Mutational analysis of a nanobody designed against a uL11 domain protein

The target was the large ribosomal subunit protein uL11 C-terminal domain-containing protein.

Target sequence: MPVIVTVDTDTKDFKVEIGTPTVAALIAKETGIEKGSKMPGKEMAGDISFDSLVKVARLKMPSLKVKSLKSAVKTVIGTCVSMGISIDGKNPKEVLAEIDSGKYDDYLEKAT

Starting nanobody, numbered sequentially like the target: QVQLQESGGGLVQAGGSLRLSCAASGRSLSDYHMGWYRQAPGKEREFVATISTDGWAGYADSVKGRFTISRDNAKNTVYLQMNSLKPEDTAVYYCAAVNTGSNRPFISPGSYDYWGQGTQVTVSS

The two are predicted to dock like this:
């Protein structure tokens, strides 16, 4: 769990909060990728369903400070690119292009 | 149900090449992640390569640059082109499949629901 430390530089007071897990940690949990597991580097390491990806996006929306679920989903897809995670068996870059084209707009509006 | 049958194994000298095929029946592979694993005597089954439905591939470090996984969904077949073979590549090679949207890691053999019977590859020095 990330720990958020807020420091007031004028008063030297501080506040400690427990934040939500990172996007990468949530994806790893959803896909069963364990820390210390061998992975093929920047190559495809696992697969996430689109529904599970949207679940991660909804959970992270407050931390991401975005205005829409669509924006949050795009951020999570960007993490899938870096982690080597396919989305319903598709390259995450392809799914990102489909989102930009509006293919998932109705789904994402209802899921908001 | 998906049934998988590997072929193309055999004896080859070091530095040689082989092409393995994995033919599927029962269902189209178009909705399946596919993988190749291998098992040498006395060792655990190890990841070799994986390929998504749209052709995005991943490889174990030990075979990267030498092996190429590919798929032909029209023929319902997955291939493993193995070049520059070494004696340590000697193993039984298995084809595996899992449906998309699996929420599973690909380097774990437990992530795959369907397996072929295997084909022996022997690389002599």

All structures and binding effects described here were predicted by computation, and none was measured.

The first variant carried N103R in CDR3, where the asparagine had hydrogen-bonded to target S52 and to the backbones of target D47 and S49. The prediction was a far worse binder. No reliable pose emerged, so it could only be inferred that arginine was too long for a site suited to a short amide. The starting design remained the reference.

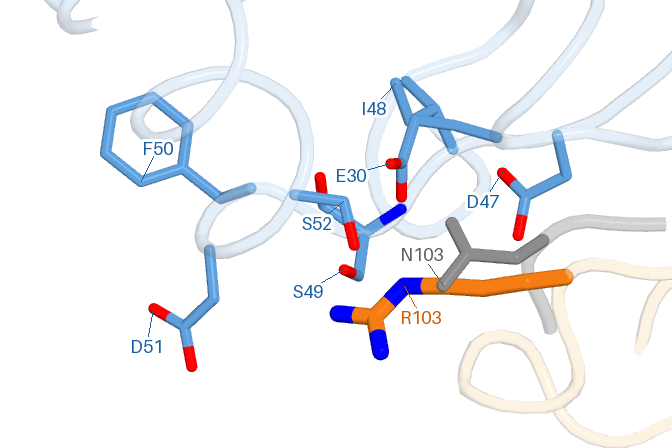
N103R overlaid on the reference pose near target D47, S49 and S52, with the old side chain gray, the new one orange and target residues blue. These views use one predicted model apiece and draw its polar contacts as dashes; a bond that most other predictions lack is treated as absent in the text.

I107R replaced a CDR3 isoleucine that had rested against target M39. According to the model, it probably enhanced recognition of the target. The arginine formed a salt bridge with target E43, suggesting that charge pairing was worth more here than the hydrophobic contact it displaced. This variant became the reference.

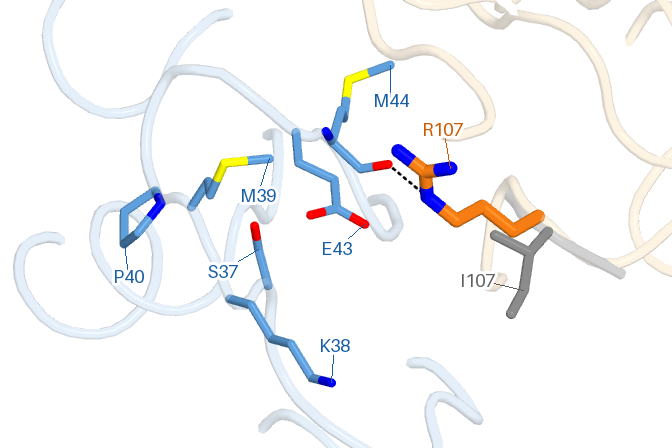
I107R with target M39, E43 and M44.

T100R altered a CDR3 threonine lying against target D88 and G89. It left the predicted hold on the target about as it was and was not retained. The arginine touched only D88, without forming a salt bridge, while binder S52 gained a hydrogen bond to the backbone of target G89. These small changes may have offset each other.

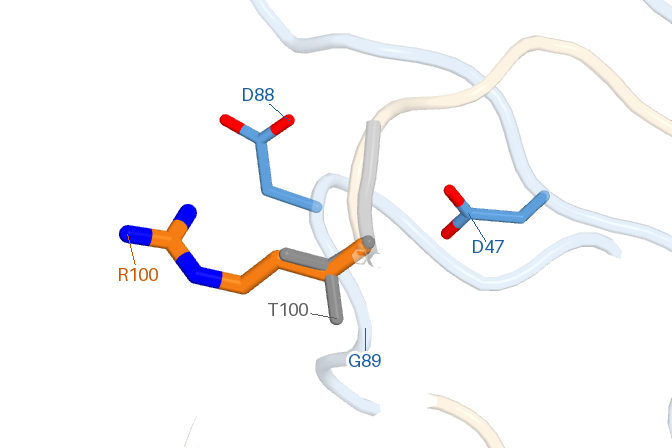
T100R with target D47, D88 and G89.

N99L changed the adjacent CDR3 residue, which had no persistent contact with the target. In the computed comparison it was a non-event for binding, and the reference stood. Binder N103 gained contact with target I48, but the leucine itself remained unengaged, which probably explained the indifference.

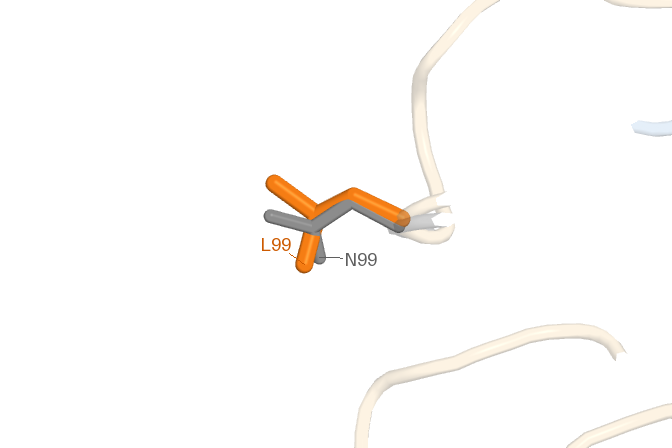
N99L, with no target residue close enough to be drawn.

W56E removed a CDR2 tryptophan that had spread across target M44, G84, I85, S86, N91 and P92. With this mutation, the complex was expected to be far less stable. The variant could not be placed with confidence and was set aside. Glutamate presumably covered little of this broad patch and brought a charge that was costly to bury.

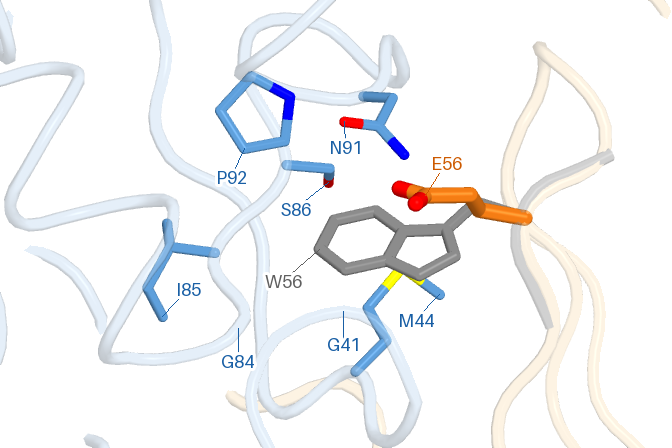
W56E overlaid on the reference pose near target M44, I85 and P92.

W56S put serine in place of the same tryptophan. The modelled interface became far weaker than that of the reference, again without a dependable pose. Since a neutral residue also fared badly, loss of the large aromatic surface was a likelier common cause than charge alone.

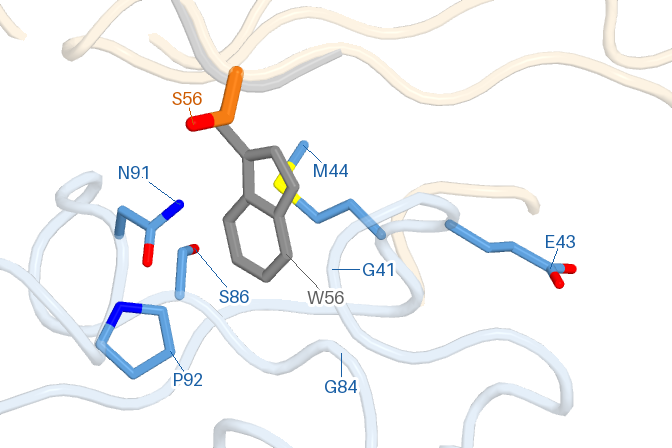
W56S overlaid on the reference pose near target M44, G84 and P92.

F106L changed a CDR3 phenylalanine that had lain along target M44, A45, G46 and D47, sharing a backbone hydrogen bond with A45. The result was a better predicted binder. Leucine preserved that bond and most of the packing, while binder A57 gained a backbone hydrogen bond with target M44 and binder R107 reached target A45. The smaller side chain may have let its neighbours settle closer. F106L joined I107R in the reference.

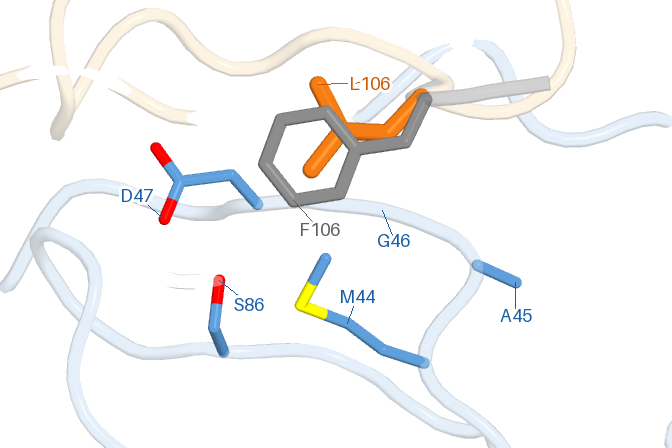
F106L with target M44, A45, G46 and D47.

G101I added a branched side chain to a CDR3 glycine whose backbone had hydrogen-bonded to target D47. By the model's account, it probably impaired recognition severely, and it was dropped. The isoleucine made no lasting contact. Although binder N103 reached target E30 and I48, binder H33 and S52 both left target M44, and H33 lost its bond to target S86. The loop seemed to need the small size or flexibility of glycine.

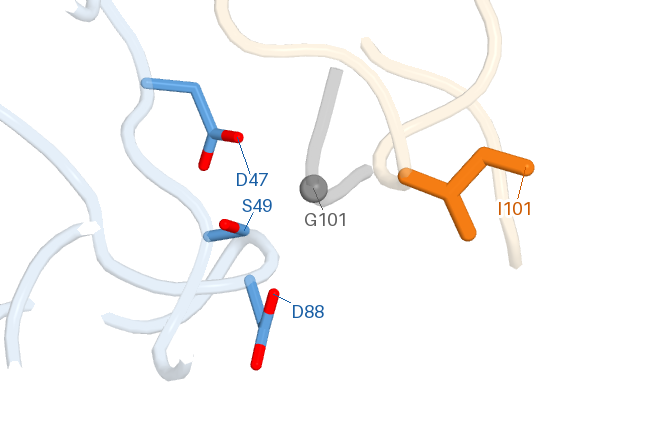
G101I with target D47, S49 and D88.

H33I replaced a CDR1 histidine that had touched target M44 and D47 and hydrogen-bonded to D47 and S86. It left the predicted hold on the target tighter. Isoleucine gave up the hydrogen bonds but packed against target M44, D47 and G89. Elsewhere, binder W56 bonded to the backbone of target K42, binder S102 added a bond to target D47, and binder L106 packed against target A45. A close nonpolar fit apparently outweighed the lost polar contacts, and H33I was carried forward.

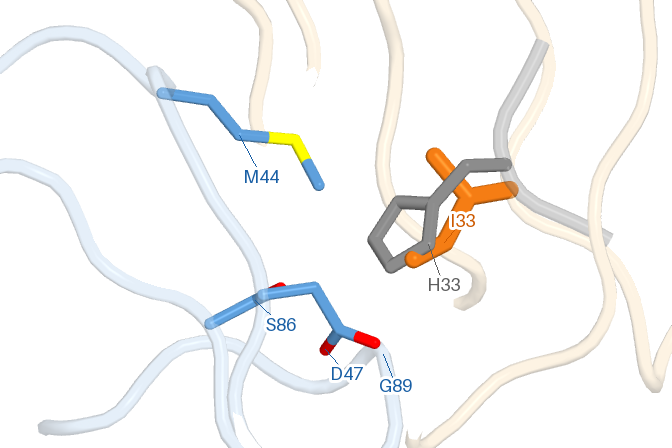
H33I with target M44, D47, S86 and G89.

N103V returned to the asparagine bonded to target D47, S49 and S52. It amounted to a large loss for predicted binding and was not kept. Valine lay against target E30, T31 and I48 with none of the former hydrogen bonds. Binder S102 gained a backbone bond with target S49, but binder W56, T100 and G101 lost contacts. Together with N103R, this suggested that a short polar side chain anchored the loop.

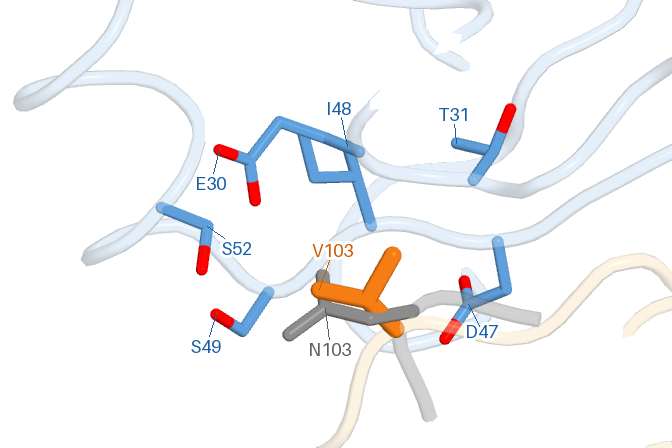
N103V with target E30, T31, I48, S49 and S52.

T53S trimmed a CDR2 threonine that had packed against target G89 and hydrogen-bonded to its backbone. With serine in place, the complex was expected to be about as stable as before, so the reference was unchanged. The packing disappeared but the hydrogen bonds survived, implying that the methyl group contributed little.

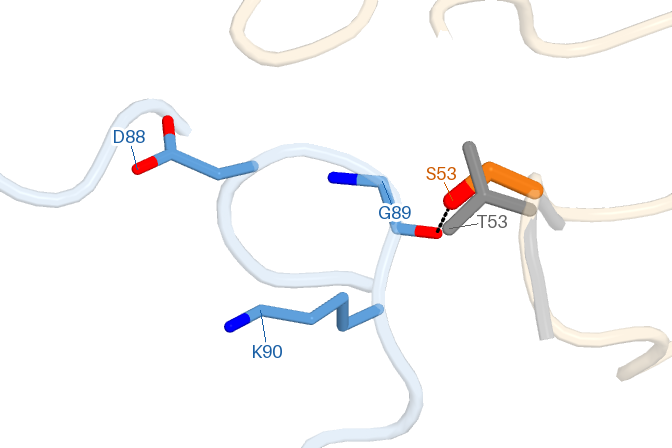
T53S with target D88, G89 and K90.

I33L exchanged the binder's new CDR1 isoleucine, in contact with target M44, D47 and G89, for its isomer. The modelled interface became neither appreciably stronger nor weaker. Leucine reached the same residues, so aliphatic character seemed to matter more than branching. Isoleucine was retained.

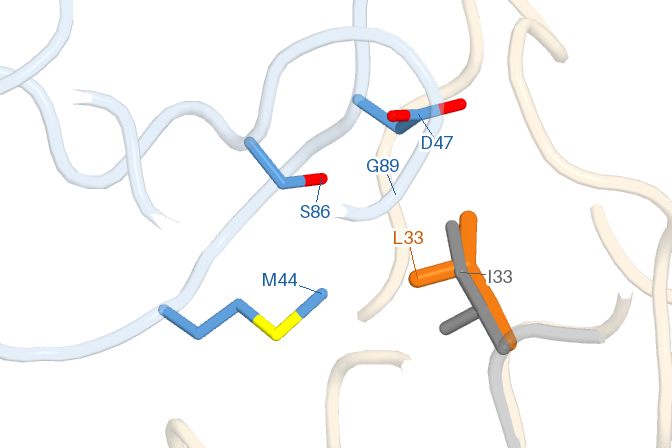
I33L with target M44, D47 and G89.

W56F revisited the CDR2 tryptophan, which by then covered target K42 to M44, G84 to S86, N91 and P92 and bonded to the K42 backbone. The prediction was essentially no change in binding. Phenylalanine lost the hydrogen bond and the contacts with I85 and S86 but kept the rest. An aromatic ring thus appeared to supply what glutamate and serine had lacked, although the reference kept tryptophan.

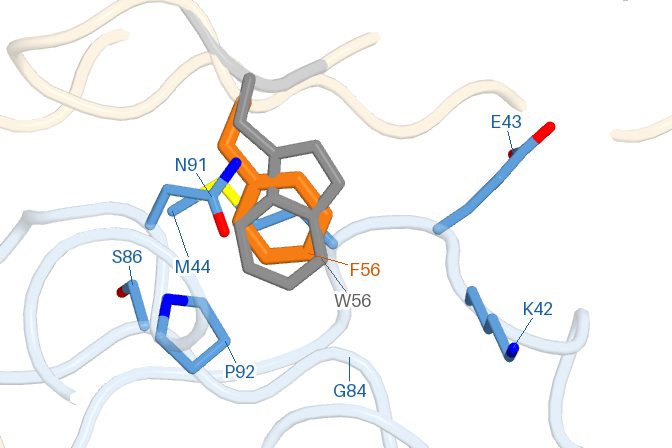
W56F with target K42, M44, N91 and P92.

T100R was tried again on the updated reference, where the threonine still touched target D88 and G89. According to the model, it probably left recognition intact, and it was again passed over. This time arginine formed a salt bridge with D88, and binder N103 gained a hydrogen bond to target S49. The contacts did not explain why these additions brought no clear benefit.

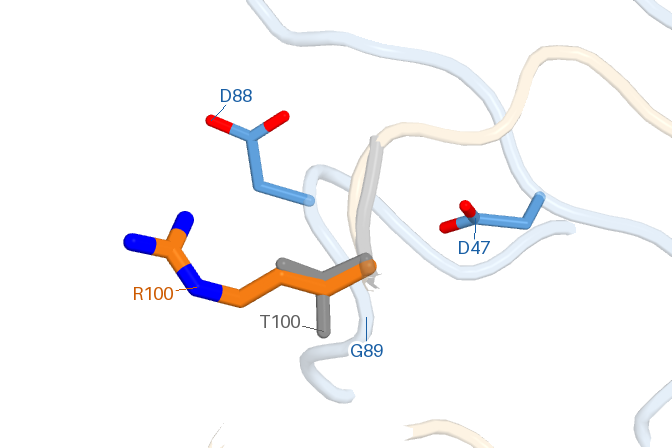
T100R in the updated reference, with target D47, D88 and G89.

D54W replaced a CDR2 aspartate that had touched target K90 and N91 and hydrogen-bonded to the N91 backbone. The predicted hold on the target was looser, and the aspartate stayed. Tryptophan contacted only K90, and binder W56 no longer packed against target K42. Bulk was apparently a poor substitute for a small hydrogen-bond acceptor whose charge complemented the nearby lysine.

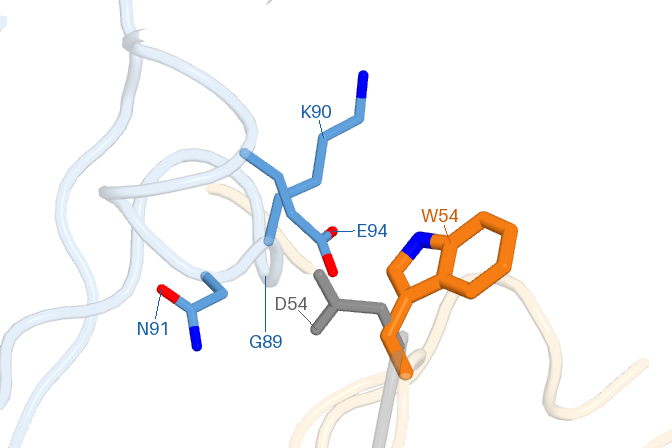
D54W with target K90, N91 and E94.

T100H placed histidine at the CDR3 site beside target D88 and G89. It proved neutral for computed binding and was not adopted. Like arginine, histidine kept contact with D88 and lost G89, suggesting a tolerant position at which the G89 contact mattered little.

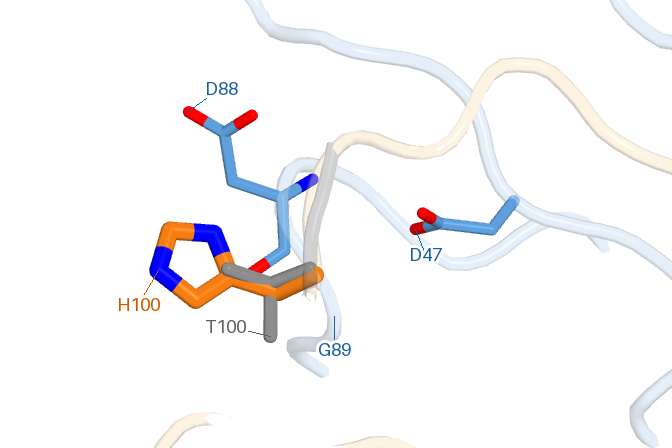
T100H with target D47, D88 and G89.

S102R changed a CDR3 serine that had bonded to target D47 through both backbone and side chain. With this mutation, the complex was predicted to remain about as stable, and serine was retained. Arginine only grazed D47, and binder N103 lost its backbone bond to that residue. The contacts did not account for this tolerance, though attraction to the acidic aspartate may have compensated.

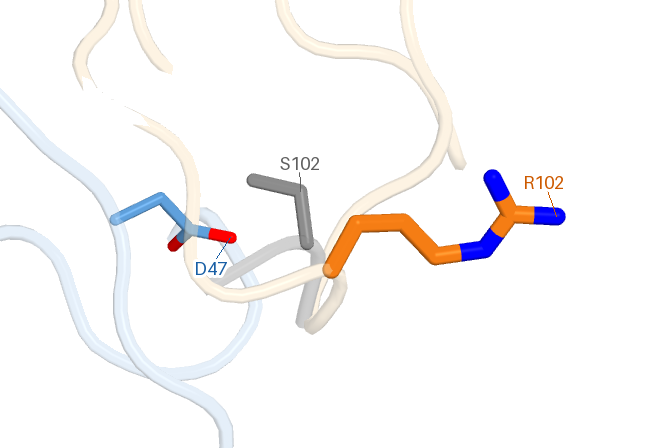
S102R with target D47.

S52G removed the side chain of a binder CDR2 serine resting on target M44. The modelled interface kept roughly the same strength, and the reference stood. Glycine merely brushed target M44 and G89, and binder D54 stopped packing against target N91, so these contacts were probably minor.

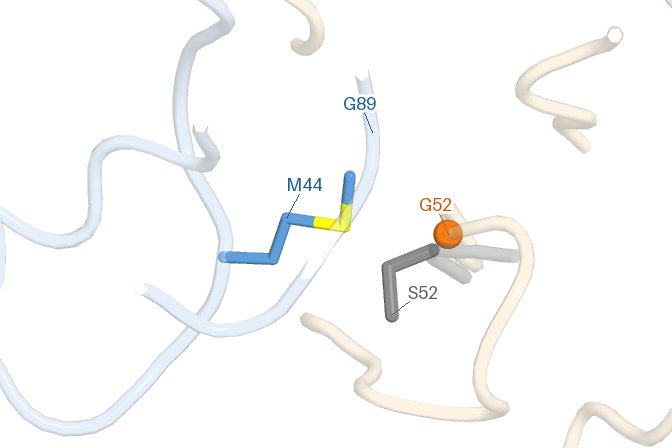
Binder S52G with target M44 and G89.

The best design overall was H33I/F106L/I107R, which was predicted to bind far better than the starting nanobody and had a confidently modelled interface.

Final sequence: QVQLQESGGGLVQAGGSLRLSCAASGRSLSDYIMGWYRQAPGKEREFVATISTDGWAGYADSVKGRFTISRDNAKNTVYLQMNSLKPEDTAVYYCAAVNTGSNRPLRSPGSYDYWGQGTQVTVSS

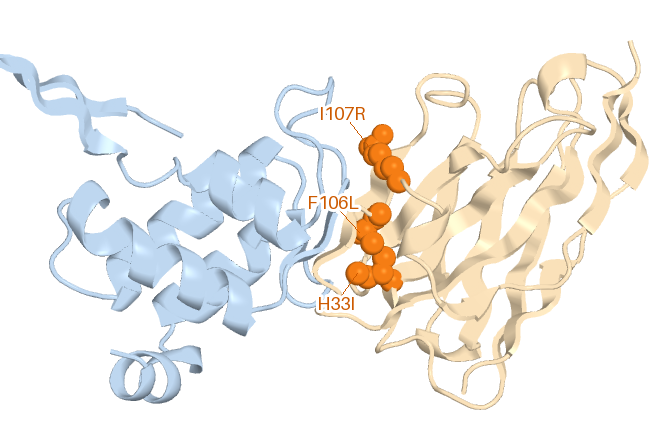
The final complex, with the target pale blue, the binder pale orange and the side chains that differ from the start as orange spheres.

Taken together, the predictions favored a binder that surrounded target M44 with nonpolar side chains: isoleucine or leucine at position 33, tryptophan or phenylalanine at 56, and leucine in preference to phenylalanine at 106. They also favored specific polar partners, with arginine at 107 paired with target E43 and aspartate at 54 beside target K90 and N91. Along target D47 to S52, the preferred CDR3 kept glycine at 101 and a hydrogen-bonding asparagine at 103.

Binder positions 52, 53, 99, 100 and 102 tolerated the mutations tried without clear gain, even when a salt bridge was added. The changes to avoid, by these predictions, were a small or acidic residue at 56, bulk at 54 or 101, and a long charged or branched nonpolar side chain at 103.